A tryptophan in a loop just ahead of a helix was the most distinctive residue of this site on glutaredoxin from Burkholderia. The binder was an antibody Fv.

Target sequence: MSAAARFTLYGRGWCHLCDEMRDALAPVAAECSASVDYVDIDADPALVARYDEDVPVLLLDGVEVCRHRFDEARVRGALARRGA

Starting design: VH: QVQLVESGGGVVRPGRSLRLSCAASGFTLSDYYMNWVRQAPGKGLEWVAYIYPRSSEPYYRDSVKGRFTISRDDSKNTLYLQMNSLRTEDTAVYYCARGGSYRIGGRRYLYGMDVWGLGTTVTVSS VL: DIVMTQSPLSLSVTPGEPASISCRSSQSLLGLSGFNYLDWYLQKPGHSPQLLIYLVSNRASGVPDRFSGSGSGTEYTLKISRVEAEDVGVYYCMQDLMKKFTFGQGTKLEIK

Predicted starting complex, target first:
Amino acid sequence: MSAAARFTLYGRGWCHLCDEMRDALAPVAAECSASVDYVDIDADPALVARYDEDVPVLLLDGVEVCRHRFDEARVRGALARRGA
Amino acid sequence: QVQLVESGGGVVRPGRSLRLSCAASGFTLSDYYMNWVRQAPGKGLEWVAYIYPRSSEPYYRDSVKGRFTISRDDSKNTLYLQMNSLRTEDTAVYYCARGGSYRIGGRRYLYGMDVWGLGTTVTVSS
Amino acid sequence: DIVMTQSPLSLSVTPGEPASISCRSSQSLLGLSGFNYLDWYLQKPGHSPQLLIYLVSNRASGVPDRFSGSGSGTEYTLKISRVEAEDVGVYYCMQDLMKKFTFGQGTKLEIK
Repeated sequence: MSAAARFTLYGRGWCHLCDEMRDALAPVAAECSASVDYVDIDADPALVARYDEDVPVLLLDGVEVCRHRFDEARVRGALARRGA
Repeated sequence: QVQLVESGGGVVRPGRSLRLSCAASGFTLSDYYMNWVRQAPGKGLEWVAYIYPRSSEPYYRDSVKGRFTISRDDSKNTLYLQMNSLRTEDTAVYYCARGGSYRIGGRRYLYGMDVWGLGTTVTVSS
Repeated sequence: DIVMTQSPLSLSVTPGEPASISCRSSQSLLGLSGFNYLDWYLQKPGHSPQLLIYLVSNRASGVPDRFSGSGSGTEYTLKISRVEAEDVGVYYCMQDLMKKFTFGQGTKLEIK
């Protein structure tokens, strides 16, 4: 149908919410063979300026789906809309 | 024996600079997240900054961002805090503290600050 | 910021009697993993802080089993089953759920 879905997860090194979101996303991404690109914002001053205390921020194909806490309903909804 | 020892504190006027040092022994400092935590006289604890293991990415509390720089010299096993544009509200005992961690399956899990230094006192007054 | 509120701020206890310290967070510290990211520290008079309990209920190395922690979500409790003289000091809860770590204001424990 379409190219594989691509998630981007902006996070930080010492961030339990970031770890929680990454772990929660993994099985969902595996179900649809989506890639997950974890991006540590502290390596890039422009990303720090944009996201700083807002991490974790989850994007699907460049469009934000949720932030701070994993929202499975929103993620699955975004994946479903993508397939339509 | 795991130990952290801070130095470099002193009394300075507002607007001046100080550099704090934290010498680590008994472990390789660059394997851990390293923190600075401060305590104003008669007050509670306040986290200031940490530096990533194996690299030099920093993270700061908002009130010190742009004024303080955390860094590490791996050859000396020493953590630093360069404090510029000091203000009276920066008056505190400064502790360095090691981020506790363990690995499962190659992934790091963090838990608290498991080793603390003795502290060094910074007083900023007119 | 996640605000951590401790009560009481001061506590006087007769040796051998129990003590209980509460910590409330302005938002849940519970992760989907089931962990709550709440730690306790003790700062004895004239000393630097020391890690006492991590992840709510896990005692750090060398911490006696008379110390126990409990709670979830936004409410947490540190208990000392039988207070001893060496337990004197200021107790802090701390959250490290995300980015900016914040401490409670501290609870001073004294012996009657």

All structures and effects on binding came from computational prediction, and none was measured. Residues marked heavy or light belong to the binder and all others to the target, with numbering sequential along each chain.

## Variant 1: light Leu32His

Against the starting design, light Leu32His had the advantage in predicted binding. The start had no reliable pose, whereas the new CDR-L1 histidine rested against target Ala24 and hydrogen-bonded through its backbone to Glu20. A polar ring may have suited this acidic helix better than leucine, though there were no earlier contacts to compare. This variant became the running best.

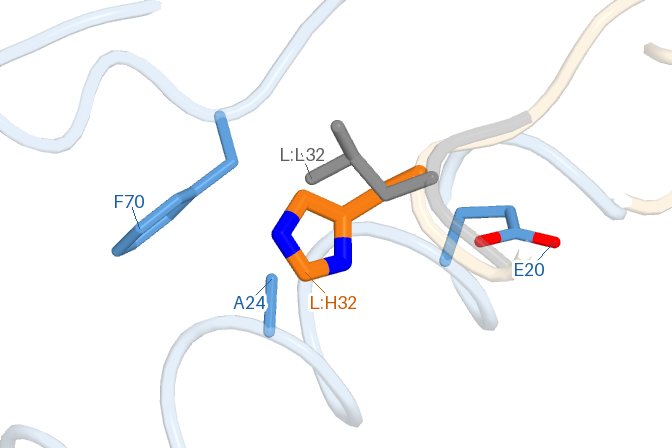
Light Leu32His, with the old side chain in gray, the new one in orange, and target Glu20, Ala24 and Phe70 in blue. In every panel, a dashed line is a polar contact in that particular model; a bond that most other predictions lack is treated as absent in the text.

## Variant 2: light Lys100Pro

The computed verdict on light Lys100Pro, in CDR-L3, was neutral. Proline gave up the lysine's salt bridge to target Glu53, and heavy Lys65 lost its bridge to Asp52. New contacts, including heavy Asn35 against Trp14 and a hydrogen bond from heavy Tyr50 to the Gly13 backbone, may have compensated. The running best was unchanged.

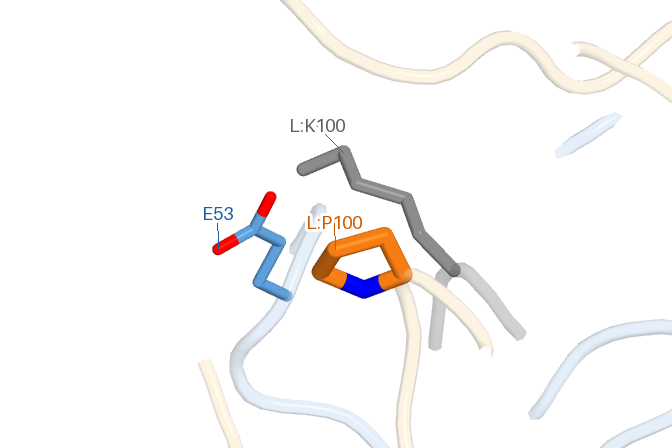
Light Lys100Pro beside target Glu53.

## Variant 3: heavy Gly99Phe

Heavy Gly99Phe underperformed the running best by a wide predicted margin and was dropped. This CDR-H3 glycine had only grazed target Trp14, and with phenylalanine the binder could not be placed reliably. There was probably no room for a ring so close to the tryptophan, or the loop needed glycine's backbone freedom.

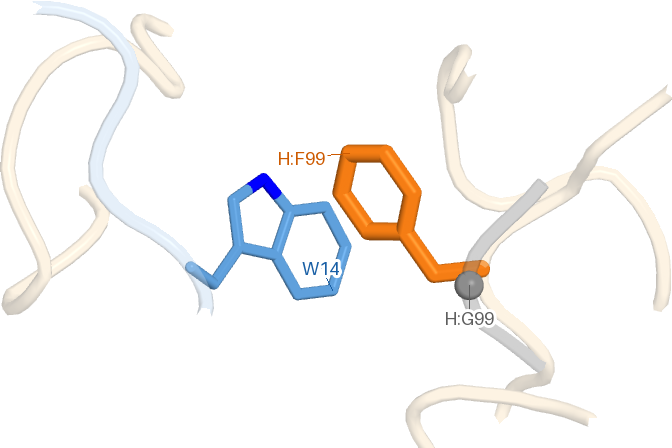
Heavy Gly99Phe laid onto the earlier design's pose, near target Trp14.

## Variant 4: light Tyr37Phe

Under light Tyr37Phe, the modelled interface became far weaker. The CDR-L1 tyrosine had lain against target His16 and Glu20 and hydrogen-bonded to Glu20. Phenylalanine lacks only the hydroxyl, yet no dependable pose remained, suggesting that the bond to the carboxylate helped anchor the light chain. Tyrosine stayed.

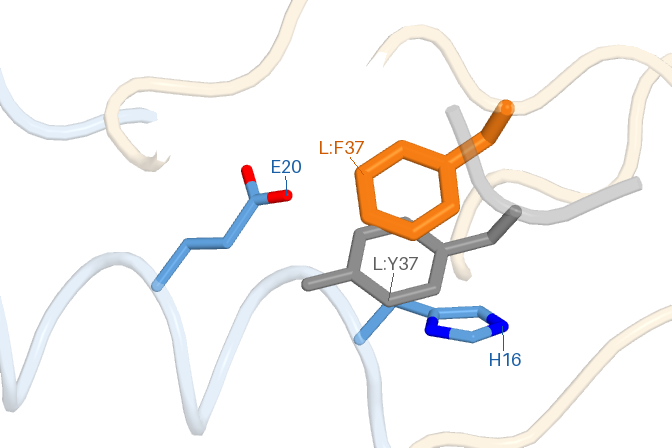
Light Tyr37Phe with target His16 and Glu20.

## Variant 5: heavy Glu57Asn, light Phe35Ile and light Lys100Pro

With heavy Glu57Asn, light Phe35Ile and light Lys100Pro, the binder was predicted to bind far better. Heavy position 57, in CDR-H2, sat against target Asp42 before and after, so the neutral amide plausibly relieved repulsion between acids. Light position 35, in CDR-L1, still only brushed Glu20, and the proline again gave up the Glu53 salt bridge.

Elsewhere, heavy Asn35, Tyr50 and Arg107 gained contacts with target Trp14, Gly13 and Arg22 respectively. Backbone hydrogen bonds to His16 disappeared, as did a close approach between light Asp1 and the similarly charged Glu53. The proline alone had been neutral, which pointed toward the other mutations or their combination without isolating a cause. All three entered the running best.

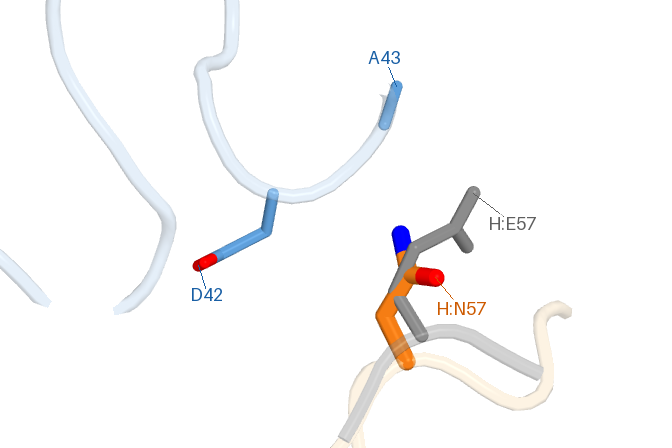
Heavy Glu57Asn with target Asp42 and Ala43.

## Variant 6: light Tyr37Leu

Light Tyr37Leu left a large predicted advantage with the running best. Leucine kept only a glancing contact with target His16 and lost the hold on Glu20. The pose shifted, separating heavy Arg107 from Asp19 and Arg22, and light Ser28 from Arg69. As with phenylalanine, hydrophobic bulk seemed a poor substitute for a well-placed hydroxyl.

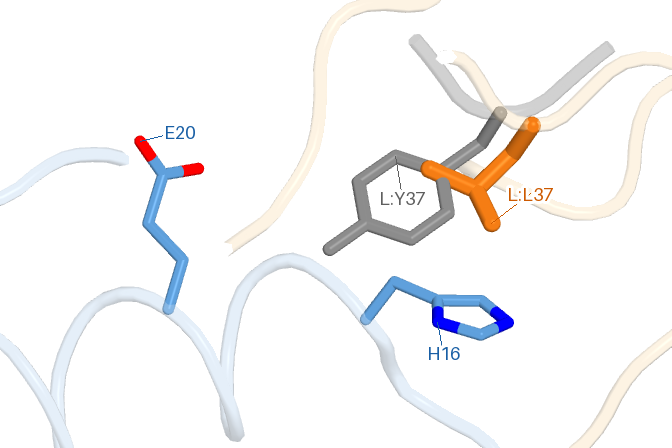
Light Tyr37Leu with target His16 and Glu20.

## Variant 7: heavy Tyr59Asp

Heavy Tyr59Asp, in CDR-H2, was computed as a loss and was not kept. Tyrosine had packed against target Arg12. Aspartate formed a salt bridge with that arginine but also came close to Asp42 and Asp52, and despite some gains elsewhere, heavy Tyr33, Asn35 and Tyr50 lost contacts with target Gly13 and Trp14. The acidic surroundings and disturbed loop contacts probably outweighed the new ion pair.

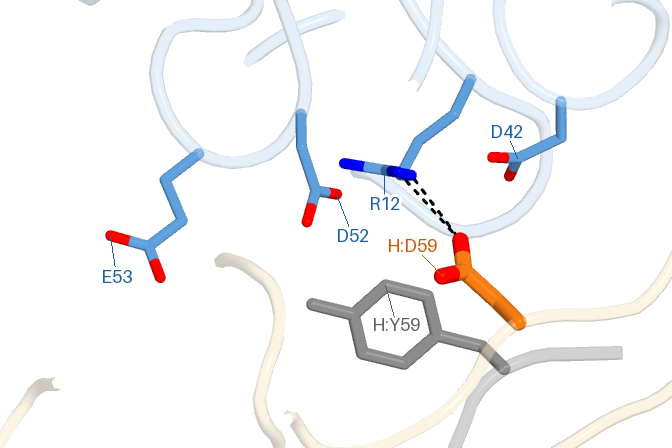
Heavy Tyr59Asp among target Arg12, Asp42, Asp52 and Glu53.

## Variant 8: light Asp96Asn and Leu97Phe

Together, light Asp96Asn and light Leu97Phe fell far short of the running best in the prediction and were discarded. In CDR-L3, the aspartate had hydrogen-bonded to target Trp14 and His16 while the leucine leaned on Leu17. The variant had no trustworthy pose. An amide may have accepted those hydrogen bonds less well, or the larger ring may have crowded the helix, but the effects could not be separated.

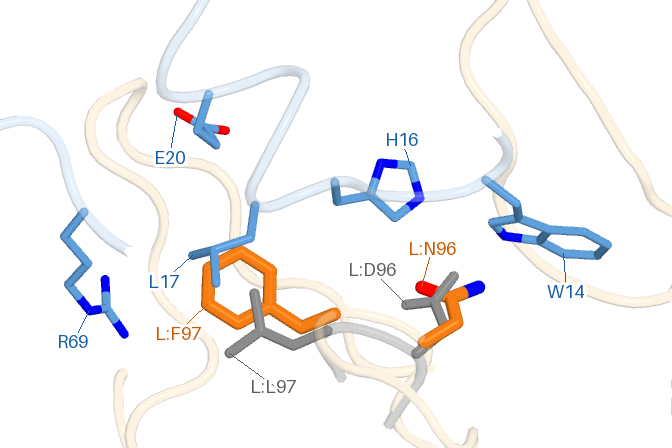
Light Asp96Asn and Leu97Phe with target Trp14, His16, Leu17, Glu20 and Arg69.

## Variant 9: heavy Asn35Leu and Tyr109Thr

Under heavy Asn35Leu and heavy Tyr109Thr, the predicted interface was about as strong as before, so the running best stood. Leucine in CDR-H1 maintained the packing against target Trp14. Threonine in CDR-H3 lost the tyrosine's hydrogen bond to Asp23 and only skimmed His16 and Asp19. Either the tyrosine's contacts mattered little, or the leucine and a regained backbone bond from heavy Leu110 to His16 offset their loss.

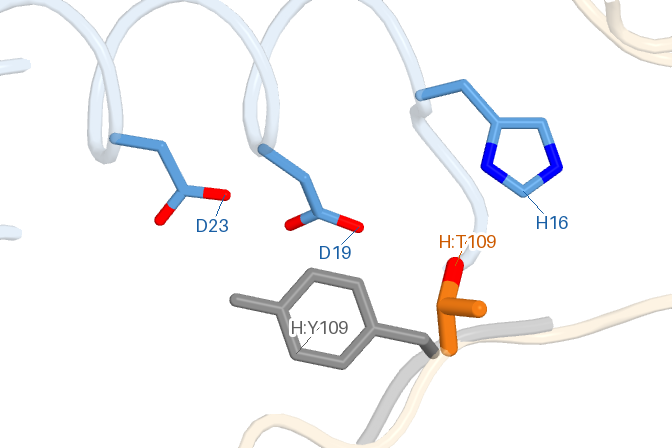
Heavy Tyr109Thr with target His16, Asp19 and Asp23.

## Variant 10: heavy Asn35Ile and Tyr52Trp

With heavy Asn35Ile and heavy Tyr52Trp, the binder was expected to bind far worse, and neither was retained. Isoleucine still touched target Trp14. In CDR-H2, tyrosine had packed against and hydrogen-bonded to Gly13, Asp40 and Asp42, whereas tryptophan merely rested on Asp40. Losing that network was the likelier cause, although a cost from the branched isoleucine could not be excluded.

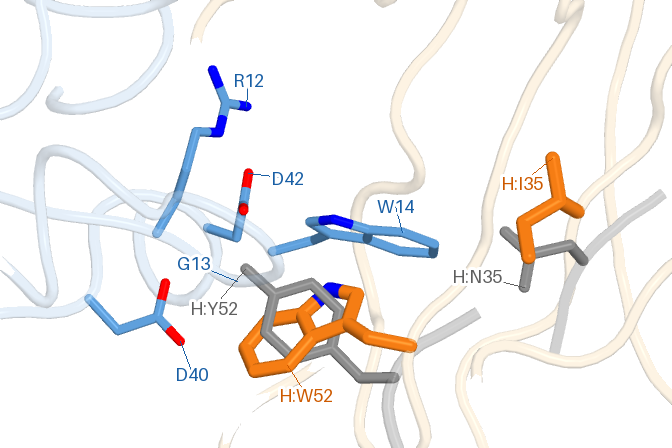
Heavy Asn35Ile and Tyr52Trp with target Arg12, Gly13, Trp14, Asp40 and Asp42.

## Variant 11: heavy Leu110Phe

Against heavy Leu110Phe, the running best kept the advantage in modelled binding. Both side chains reached from CDR-H3 to target Trp14. The variant even added a backbone hydrogen bond to His16 and a contact between light Met98 and Leu17, so the contacts did not explain the decline.

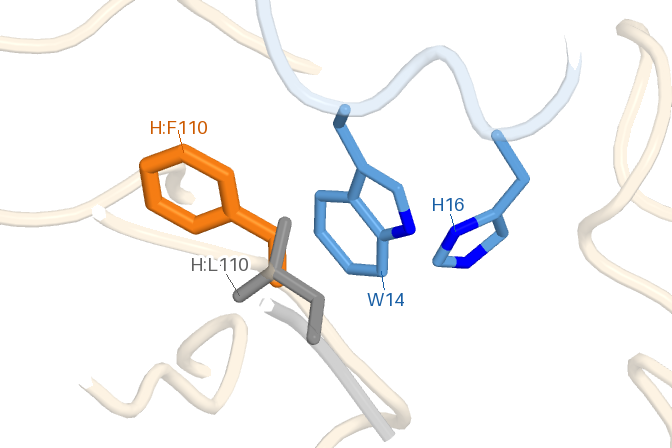
Heavy Leu110Phe with target Trp14 and His16.

## Variant 12: light Gly31Tyr and Phe101Val

The predicted verdict on light Gly31Tyr with light Phe101Val was a large loss, and both were dropped. The CDR-L1 glycine had lightly touched target Glu20 and Arg69, and the CDR-L3 phenylalanine had lain against Trp14. Afterward the binder's placement was uncertain. Added bulk beside the helix, reduced cover for the tryptophan, or both could have been responsible.

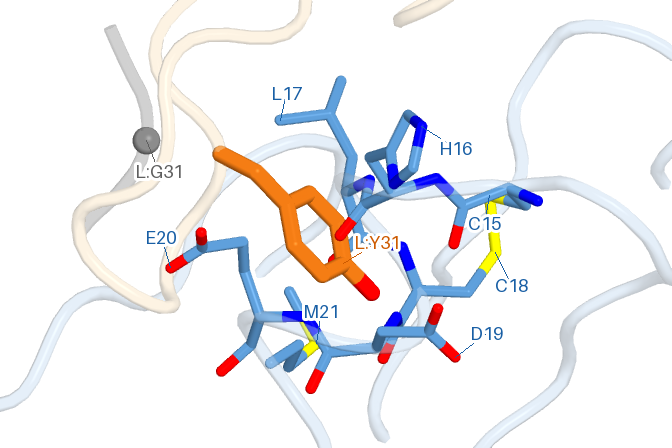
Light Gly31Tyr laid onto the earlier design's pose, with target residues Cys15 through Met21.

## Variant 13: heavy Pro58Gly and light Ser28Gln

Heavy Pro58Gly with light Ser28Gln outperformed the running best in predicted binding and replaced it. Heavy position 58, in CDR-H2, made no lasting target contact in either form. In CDR-L1, the serine's backbone hydrogen bond to target Arg69 gave way to a faint touch from glutamine. These contacts did not account for the gain, though glycine might have let CDR-H2 settle more comfortably.

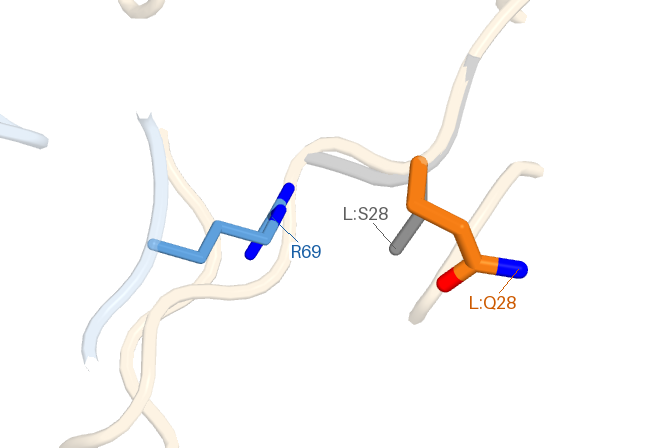
Light Ser28Gln beside target Arg69.

## Variant 14: light Leu30Gly

Under light Leu30Gly, the computed interface became neither clearly stronger nor weaker, leaving the running best in place. The hydrogen bond from this CDR-L1 position to target Arg69 survived. It came from the backbone, which probably explained why the side chain was dispensable.

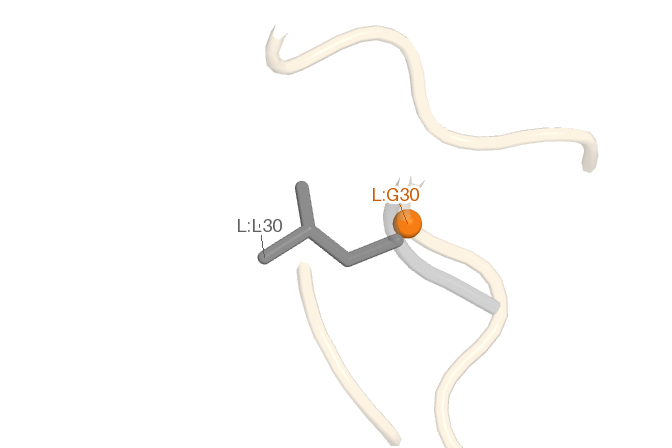
Light Leu30Gly, with no target residue near enough to be drawn.

## Variant 15: light Ser33Ile, Tyr37Asn and Phe101Tyr

With light Ser33Ile, Tyr37Asn and Phe101Tyr, predicted binding was far worse, and the set was rejected. The serine and tyrosine had hydrogen-bonded to target Glu20, and the phenylalanine had packed against Trp14. No convincing pose remained. Isoleucine has no hydroxyl, asparagine lacks tyrosine's reach, and the new tyrosine added a polar group near the tryptophan. The result fitted the earlier losses at light position 37, but any of the three could have contributed.

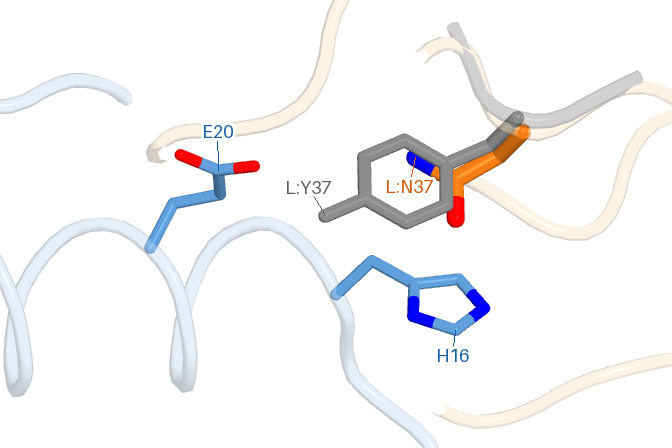
Light Tyr37Asn laid onto the earlier design's pose, with target His16 and Glu20.

## The overall best design

Variant 13 was the overall best, with predicted binding far better than the start and a confidently modelled interface. It carried heavy Glu57Asn and Pro58Gly, together with light Ser28Gln, Leu32His, Phe35Ile and Lys100Pro.

Final design: VH: QVQLVESGGGVVRPGRSLRLSCAASGFTLSDYYMNWVRQAPGKGLEWVAYIYPRSSNGYYRDSVKGRFTISRDDSKNTLYLQMNSLRTEDTAVYYCARGGSYRIGGRRYLYGMDVWGLGTTVTVSS VL: DIVMTQSPLSLSVTPGEPASISCRSSQQLLGHSGINYLDWYLQKPGHSPQLLIYLVSNRASGVPDRFSGSGSGTEYTLKISRVEAEDVGVYYCMQDLMKPFTFGQGTKLEIK

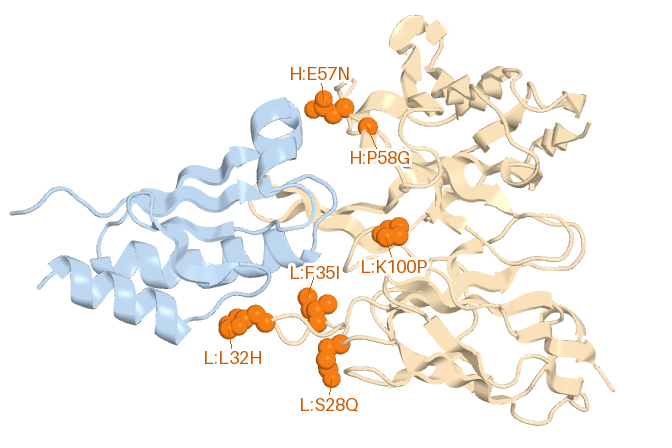
The final complex, with the target in pale blue, the binder in pale orange, and side chains that differ from the start as orange spheres.

## What this target wants

The predictions favored a close fit around target Trp14, supplied by heavy Tyr33, Asn35, Tyr50 and Leu110 and light Phe101, with the light Asp96 carboxylate bonding to Trp14 and His16. Extra bulk nearby was disfavored: heavy Gly99 and Leu110 each fared better than phenylalanine.

Along the helix, they favored hydrogen-bond donors for target Glu20. Tyrosine at light 37 was the clearest requirement, and histidine was preferred to leucine at light 32. Light Ser33 also bonded there, although it, like light Asp96, Leu97 and Phe101, was only changed alongside other residues.

Near target Asp40 and Asp42, the favored designs had neutral polar side chains: heavy Tyr52, Asn57 and Tyr59, of which only the last was tested alone. Light positions 30 and 100 tolerated change, as did heavy Asn35Leu paired with Tyr109Thr. The predictions argued against placing acids beside this acidic patch, crowding the tryptophan, or removing the hydroxyl of light Tyr37.